# Designing a minibinder for a Gluconobacter DUF596 protein

The target is a DUF596 domain-containing protein from Gluconobacter, or possibly one domain of it.

Target sequence: MPAFTDAQVRNWIEYGGDDLYLFYSTVTDESFPELDPHEKRELFLEVLEYCLQKRYLLLKAHPEFVAYKYSTMRPGEKGNPKQPHTPKEFVEYFRISWPDPAQSKDYDIDVVINLEMGGRMWWAIDGNEPTEWFNDYPENFQWPRKNNPG

Starting binder: MTRKERKERRYRILGPNADKIIEDLRKAIYKLAEIKFELEKIQNGDVGEEFSEELDDLIDEVNETIRKIFDILKEL

Here is the predicted structure of the unmutated complex.
């Protein structure tokens, strides 16, 4: 796995766009195009963990996405889904549902979907406080409730 | 392009509601992903081959729509 520096991470944050997939693409596809999908996944997850540990990045997963993700994407891991809170928990949250490049009809889109299901994100690197939007999921947002076990 | 320059360009292209428009495009992707997951859940059940092929076509259309929205977001 390629090593990275704080300066590289700060540059990726500045030029990589305002969502996790654009950040993923900047860190992996644009910076290390020679890596295979497994290596790109692990590099991104290491960089993500670093950003969360340094508090450059704040993430807030929506509880309904957490429950839906476990029920639809990981049938073999049928434990009680938990909100990710720590950097390592967020890394695992994305890893368990990461698409299999050998099985996916459209791998790039499946990666987009996996990362967009991360909820809300805020780049805190410049000391900016997150907006009320980041903290305030719509109260009337409701995942359709099903009687069918997931 | 820096984060600040991208925000200024978005305001220029989309107007004063740029942040809301960008957010709504991302929400559209979320809703399409939800539809895709429901179609896949049906397909993974005990359905016949012909119906499974119809679901493949629908899933392909959803994926293409997600790609088009994301390509718009990449250029904004």
């Amino acid at each position: 796995m390629p090593a990275f520096t704080d300066a590289q991470v700060r540059n990726w944050i500045e030029y990589g766009g305002d969502d996790l997939y654009l950040f993923y693409s900047t860190v992996t596809d644009e910076s290390f195009p020679e890596l295979d999908p497994h290596e790109k996944r692990e590099l991104f997850l290491e960089v993500l963990e670093y950003c969360l540990q340094k508090r450059y990045l704040l993430l807030k997963a929506h509880p309904e996405f957490v429950a839906y993700k476990y029920s639809t994407m990981r049938p073999g891991e049928k434990g009680n889904p938990k909100q990710p809170h720590t950097p390592k928990e967020f890394v695992e949250y994305f890893r368990i549902s990461w698409p299999d490049p050998a099985q996916s009809k459209d791998y790039d889109i499946d990666v987009v979907i996996n990362l967009e299901m991360g909820g809300r994100m805020w780049w805190a690197i410049d000391g900016n406080e997150p907006t009320e939007w980041f903290n305030d999921y719509p109260e009337n947002f409701q995942w359709p409730r099903k009687n069918n076990p997931g | 392009m820096t984060r600040k320059e991208r925000k200024e360009r978005r305001y220029r292209i989309l107007g004063p509601n740029a942040d809301k428009i960008i957010e709504d495009l991302r929400k559209a992707i979320y809703k399409l992903a939800e539809i895709k997951f429901e179609l896949e859940k049906i397909q993974n059940g005990d359905v016949g081959e012909e119906f499974s092929e119809e679901l493949d076509d629908l899933i392909d259309e959803v994926n293409e729509t997600i790609r088009k929205i994301f390509d718009i977001l990449k250029e904004l």

Nothing here was measured in the lab: all structures and effects on binding are computational predictions.

1. The first mutant changes the binder's R to K at position 3 and I to W at position 66. R3, in helix 1, rests against the target's I13, E14 and W123 and shares a backbone hydrogen bond with E14. I66, in helix 3, sits against the target's I109 and I113. By the model, this mutant is far less likely to bind, so the starting design remains the parent, the best design so far. No reliable bound structure emerges. Tryptophan may be too bulky for its spot, but either substitution could be responsible.

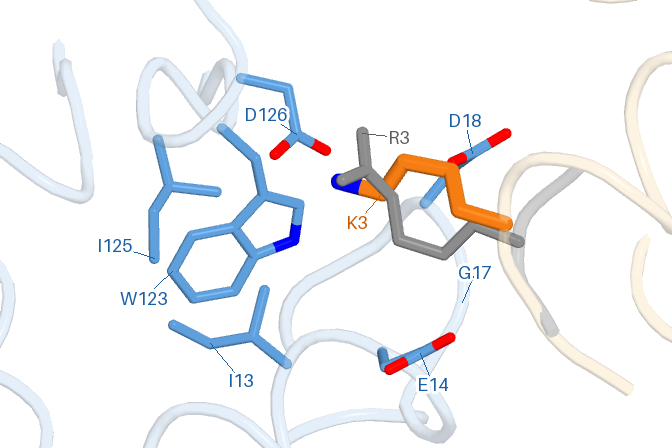
R to K at binder position 3 near the target's I13, E14 and W123, with the old side chain in gray, the new one in orange and target residues in blue. Dashes in these pictures mark polar contacts in a single prediction; the description keeps to bonds found in a majority of the models.

2. Two substitutions go into helix 2: Y to R at position 30 and E to V at position 34. Y30 only grazes the target's E116, while E34 leans on its W143. The mutant is superior by the score and becomes the parent. R30 forms a salt bridge with E116 and lies against the target's F65 and M117, whereas V34 makes only faint contacts. Arginine plausibly suits this spot by offering a charged tip to the acid and a long stem to the nonpolar neighbors, though its share of the gain is not isolated.

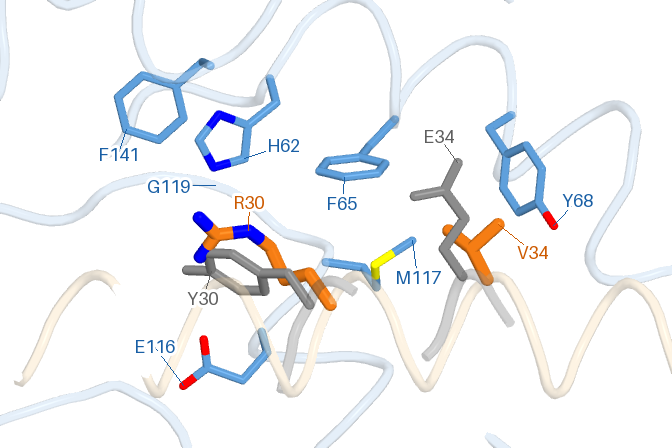
Y to R at position 30 and E to V at position 34, with the target's F65, Y68, E116 and M117.

3. Next come K to E at position 36, in helix 2, and D to N at position 56, in helix 3. K36 makes a salt bridge with the target's D110 and touches its I113, while D56 just brushes its K105. The score rates this mutant inferior, and the parent stays. E36 puts a negative charge beside D110, and N56 has no lasting contact. Turning an attraction into a repulsion is the likelier cause.

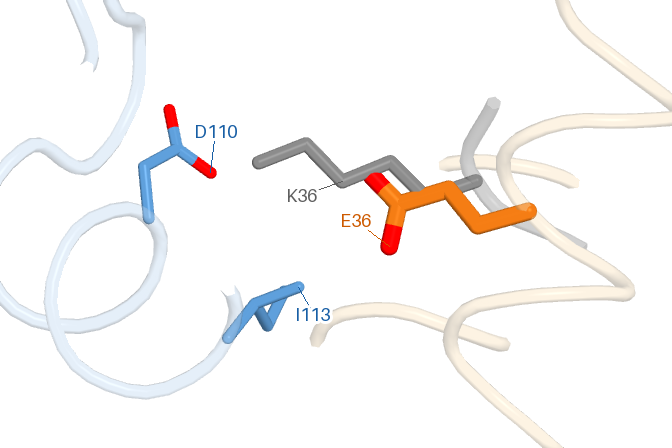
K to E at position 36, beside the target's D110 and I113.

4. This mutant has R to Y at position 26, in helix 2, and I to M at position 66. R26 forms salt bridges with the target's D18, D19 and E116, and I66 rests on its I109 and I113. Binding is far less likely by the model, and neither substitution is kept. Y26 hydrogen bonds to D19 but makes no salt bridges. M66 touches both target isoleucines, yet the binder shifts and its R3 loses two salt bridges. The lost charge, the new side-chain shapes or both may unsettle the fit.

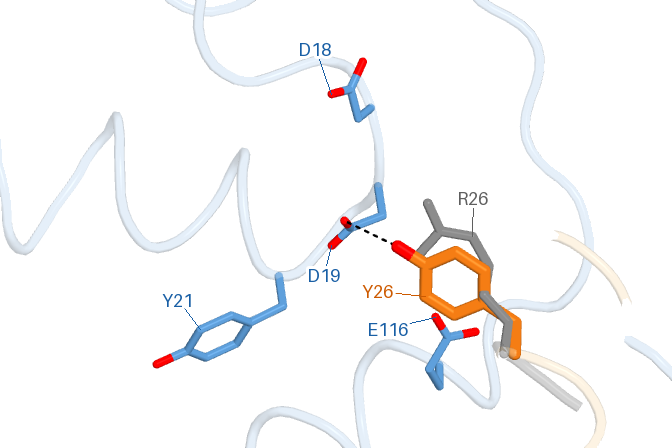
R to Y at position 26, among the target's D18, D19, Y21 and E116.

5. A single substitution, I to K at position 66, replaces the side chain nestled against the target's I109 and I113. The result is far inferior by the score and is discarded. The model finds no convincing way to dock it. Lysine probably brings a charge into a nonpolar patch, where it would have to shed water without gaining a partner.

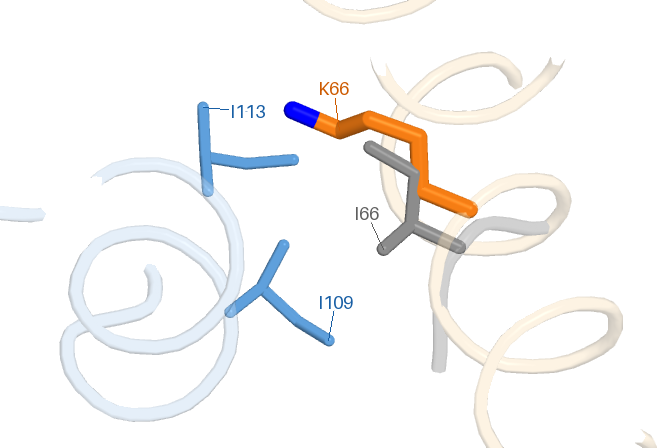
I to K at position 66, facing the target's I109 and I113.

6. Here the substitutions are V to F at position 34 and R to V at position 67, in helix 3. V34 skims the target's F65, Y68 and M117, while R67 pairs with its D106 and lies along its I109. The model finds the mutant less likely to bind, so the parent stands. F34 settles against F65 and Y68, and V67 keeps the I109 contact, but the salt bridge is gone and the binder moves. The added aromatic contact may not make up for the lost charge pair, or the larger ring may itself displace the binder.

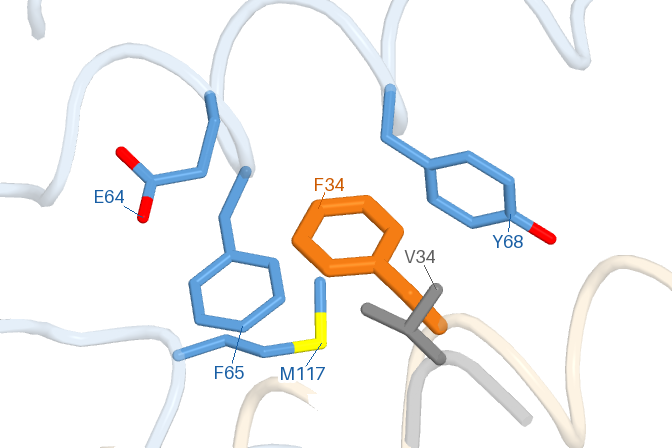
V to F at position 34, near the target's F65, Y68 and M117.

7. The substitution E to H at position 23 alters a helix 2 residue that has only a glancing contact with the target's W133. The score is essentially unchanged, and the parent is retained. H23 rests against W133 and hydrogen bonds to the target's D136. These contacts may simply replace equally favorable ones with water.

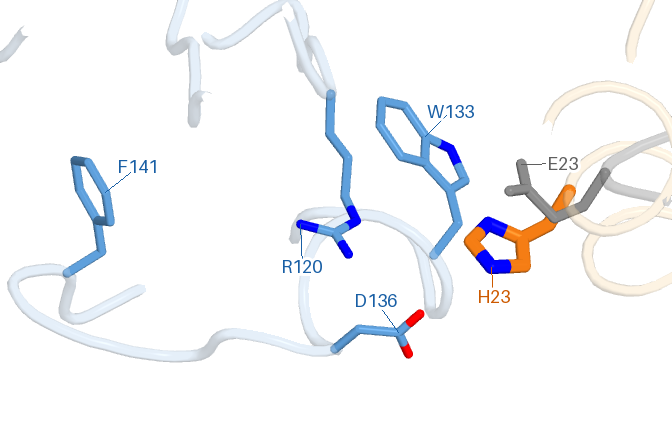
E to H at position 23, with the target's R120, W133 and D136.

8. R to I at position 3 is paired with K to L at position 36. In the parent, R3 contacts the target's I13, E14 and W123 and makes salt bridges with its E14 and D126. K36 pairs with the target's D110 and touches its I113. This mutant is inferior by the score and is dropped. I3 keeps the backbone hydrogen bond to E14 and lies along target residues Y15 to D18, while L36 hardly reaches I113, and the binder shifts. As in mutant 3, losing the D110 salt bridge is a plausible cost, although position 3 may contribute.

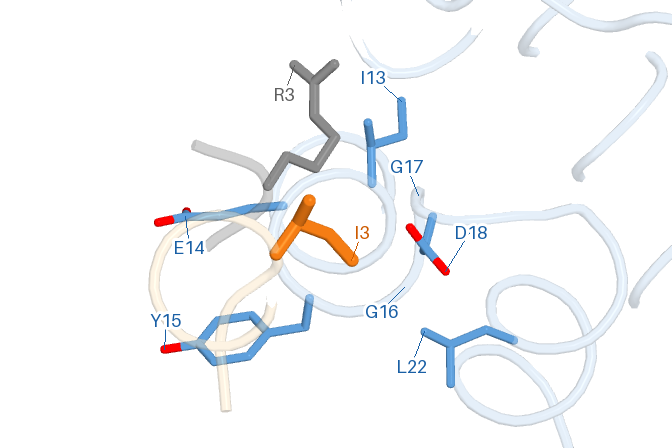
R to I at position 3, alongside the target's I13 through D18.

9. Helix 2 receives R to L at position 26 and F to M at position 37. R26 engages the target's acidic D18, D19 and E116, and F37 lies against its Y68, M73 and I113. By the model the mutant is less likely to bind, leaving the parent in place. L26 scarcely reaches E116, M37 retains only Y68, and the binder's R30 loses its salt bridge. Leucine offers the acids no polar partner and methionine lacks a broad ring, so both may matter.

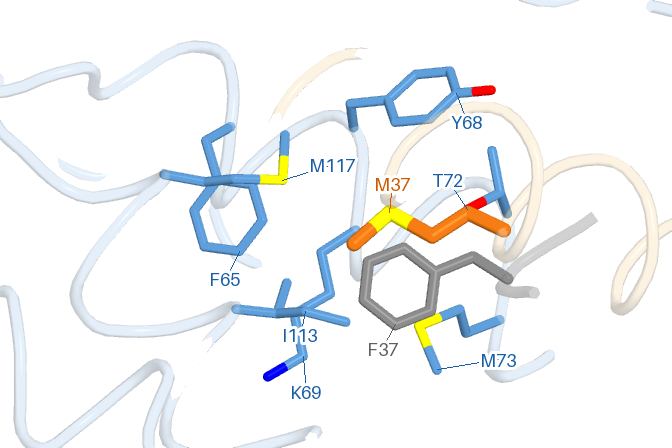
F to M at position 37, near the target's Y68, M73 and I113.

10. This mutant combines R to L at position 3 with F to Y at position 70, in helix 3. R3 has its contacts around the target's E14, W123 and D126, and F70 sits on the target's Y21 and V112. The combination is more likely to bind, by the model, and takes over as parent. L3 preserves the backbone hydrogen bond to E14 and rests on the target's G17 and D18, so R3's salt bridges appear dispensable. Y70 keeps the ring's contacts and adds a hydrogen bond to the target's D19. That hydroxyl is an appealing explanation, but neither substitution is tested alone.

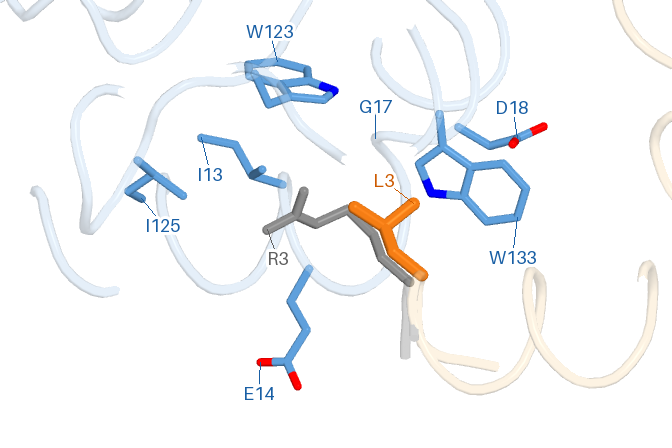
R to L at position 3, with the target's E14, G17, D18 and W123.

11. Helix 3 now takes N to H at position 63 and Y to Q at position 70. N63 touches the target's I109, while Y70 contacts its D19, Y21 and V112. The mutant proves inferior by the score and is not carried forward. H63 adds contact with the target's D106 and a hydrogen bond to its D110, but Q70 holds on to V112 alone. Losing tyrosine's ring and hydroxyl probably outweighs anything the histidine adds.

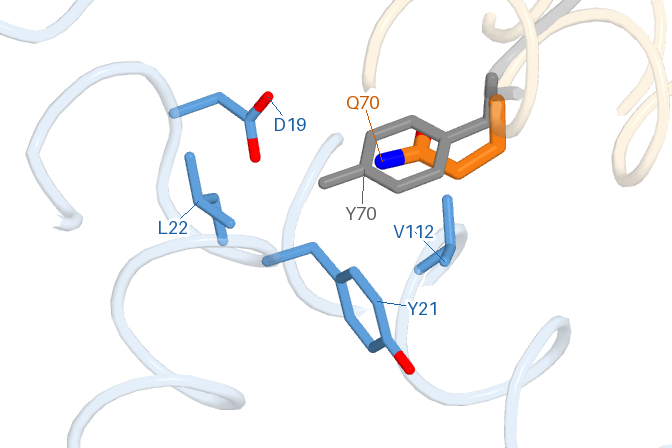
Y to Q at position 70, near the target's D19, Y21, L22 and V112.

12. The next pair is R to Q at position 26 and R to F at position 30. R26 forms salt bridges with the target's D18 and D19, and R30 forms one with its E116 while touching F65 and M117. The model rates binding less likely, so both arginines stay. Q26 hydrogen bonds to the target's E116 and G119 backbone, and F30 lies among its E64, F65, Y68 and M117. The binder's K36 and F37 both lose contact with the target's I113. Removing two positive charges from this acidic surface may be too costly, or the ring may disturb the neighboring fit.

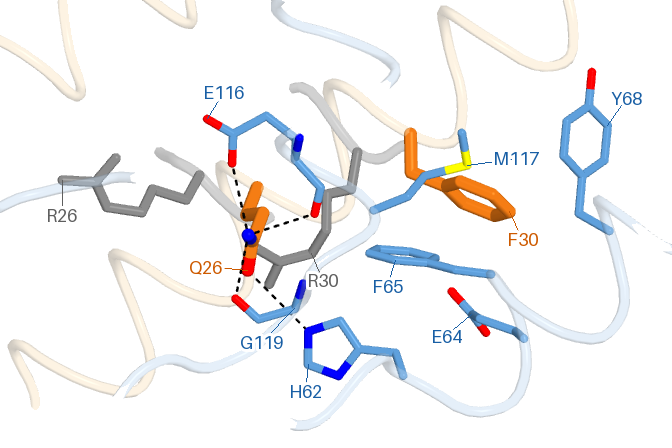
R to Q at position 26 and R to F at position 30, with the target's F65, Y68, E116, M117 and G119.

13. K to D at position 41 changes a helix 2 residue with no persistent target contact. By the score the mutant is inferior, and the parent is kept. D41 only brushes the target's Y68, and the contacts do not explain the decline. A more negative binder might be less suited to this acid-rich site.

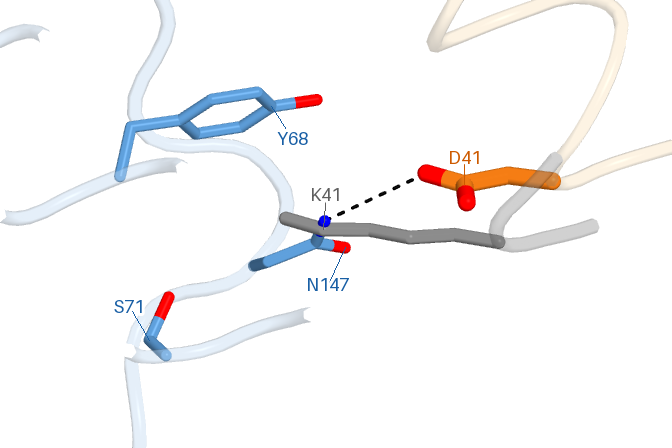
K to D at position 41, near the target's Y68, S71 and N147.

14. R to H at position 26 replaces the arginine that pairs with the target's D18 and D19 and lies against its E116. This mutant is superior by the score and is the new parent. H26 makes no salt bridges, but stays against D19 and E116 and hydrogen bonds to E116. Those salt bridges are therefore not essential. A compact polar ring may fit between the acids especially well. Glutamine also bonded to E116 in mutant 12, but its companion substitution prevents a clean comparison.

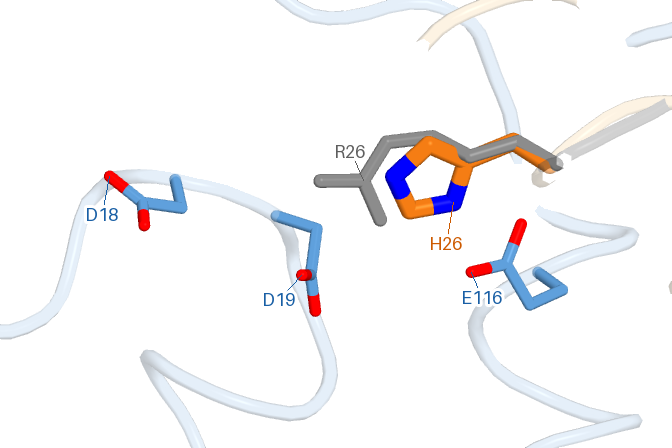
R to H at position 26, among the target's D18, D19 and E116.

15. D to N at position 56 comes with I to V at position 66. D56 grazes the target's K105, and I66 contacts its I109 and I113. By the model, the mutant is about as likely to bind as the parent, which stays. N56 still grazes K105, while V66 and the binder's K36 both lose touch with I113. Valine may be tolerated because it remains compact, branched and nonpolar against I109.

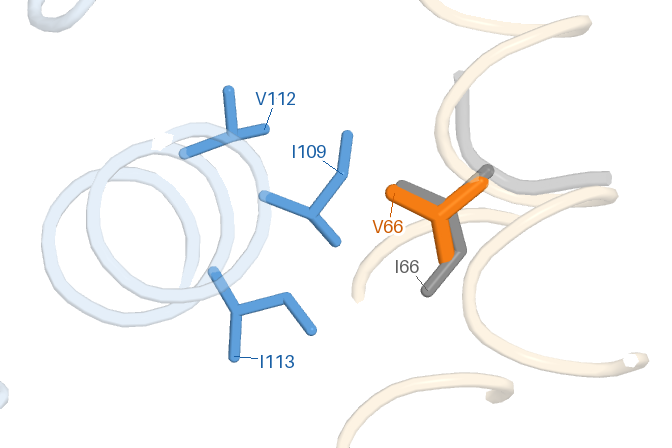
I to V at position 66, with the target's I109, V112 and I113.

16. I to V at position 66 is made alone, trimming the side chain that spans the target's I109 and I113. The score again holds about level, and the parent keeps its isoleucine. V66 touches only I109, and K36 again loses its I113 contact. The match with mutant 15 suggests that D to N at position 56 matters little, which points to position 36 as the problem in mutant 3.

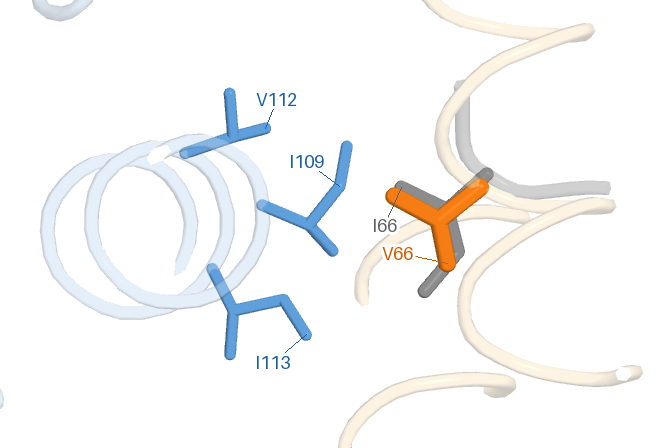
I to V at position 66 as a single substitution, facing the target's I109, V112 and I113.

The best design overall is mutant 14, which carries L3, H26, R30, V34 and Y70. It is far superior to the starting design by the score, and its interface is predicted with confidence.

Final binder: MTLKERKERRYRILGPNADKIIEDLHKAIRKLAVIKFELEKIQNGDVGEEFSEELDDLIDEVNETIRKIYDILKEL

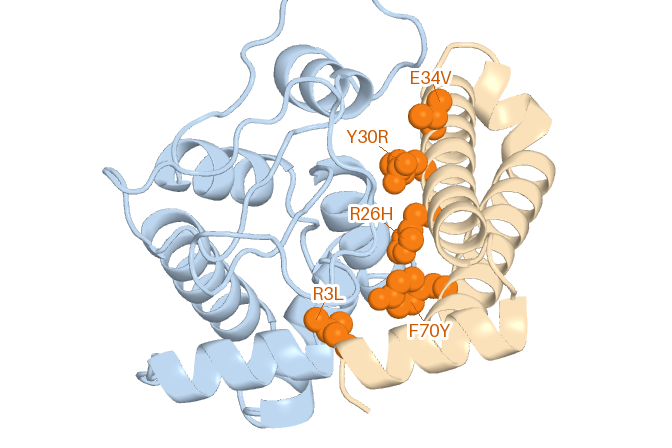
The final complex, with the target in pale blue, the binder in pale orange and side chains that differ from the start as orange spheres.

The predictions favor a binder that covers the target's nonpolar I109 and I113 and supplies partners for the surrounding acids. Binder position 66 suits a compact, branched hydrophobic residue, either isoleucine or valine. Lysine there fares very poorly, as do the pairs containing tryptophan or methionine. Histidine is favored at position 26, beside the target's D19 and E116, and is the only improvement traced to a single substitution.

Paired substitutions give more tentative support for R30 at the target's E116, K36 at its D110 and R67 at its D106. They also favor aromatic rings in the binder: F37 against the target's Y68, and Y70 against its Y21 with a hydrogen bond to D19. Binder position 3 can be leucine, keeping the backbone bond to the target's E14, while positions 23 and 56 tolerate the changes tried. The predictions argue against placing an acid at binder position 36 or 41, and against trading established charge pairs or ring contacts for new contacts elsewhere.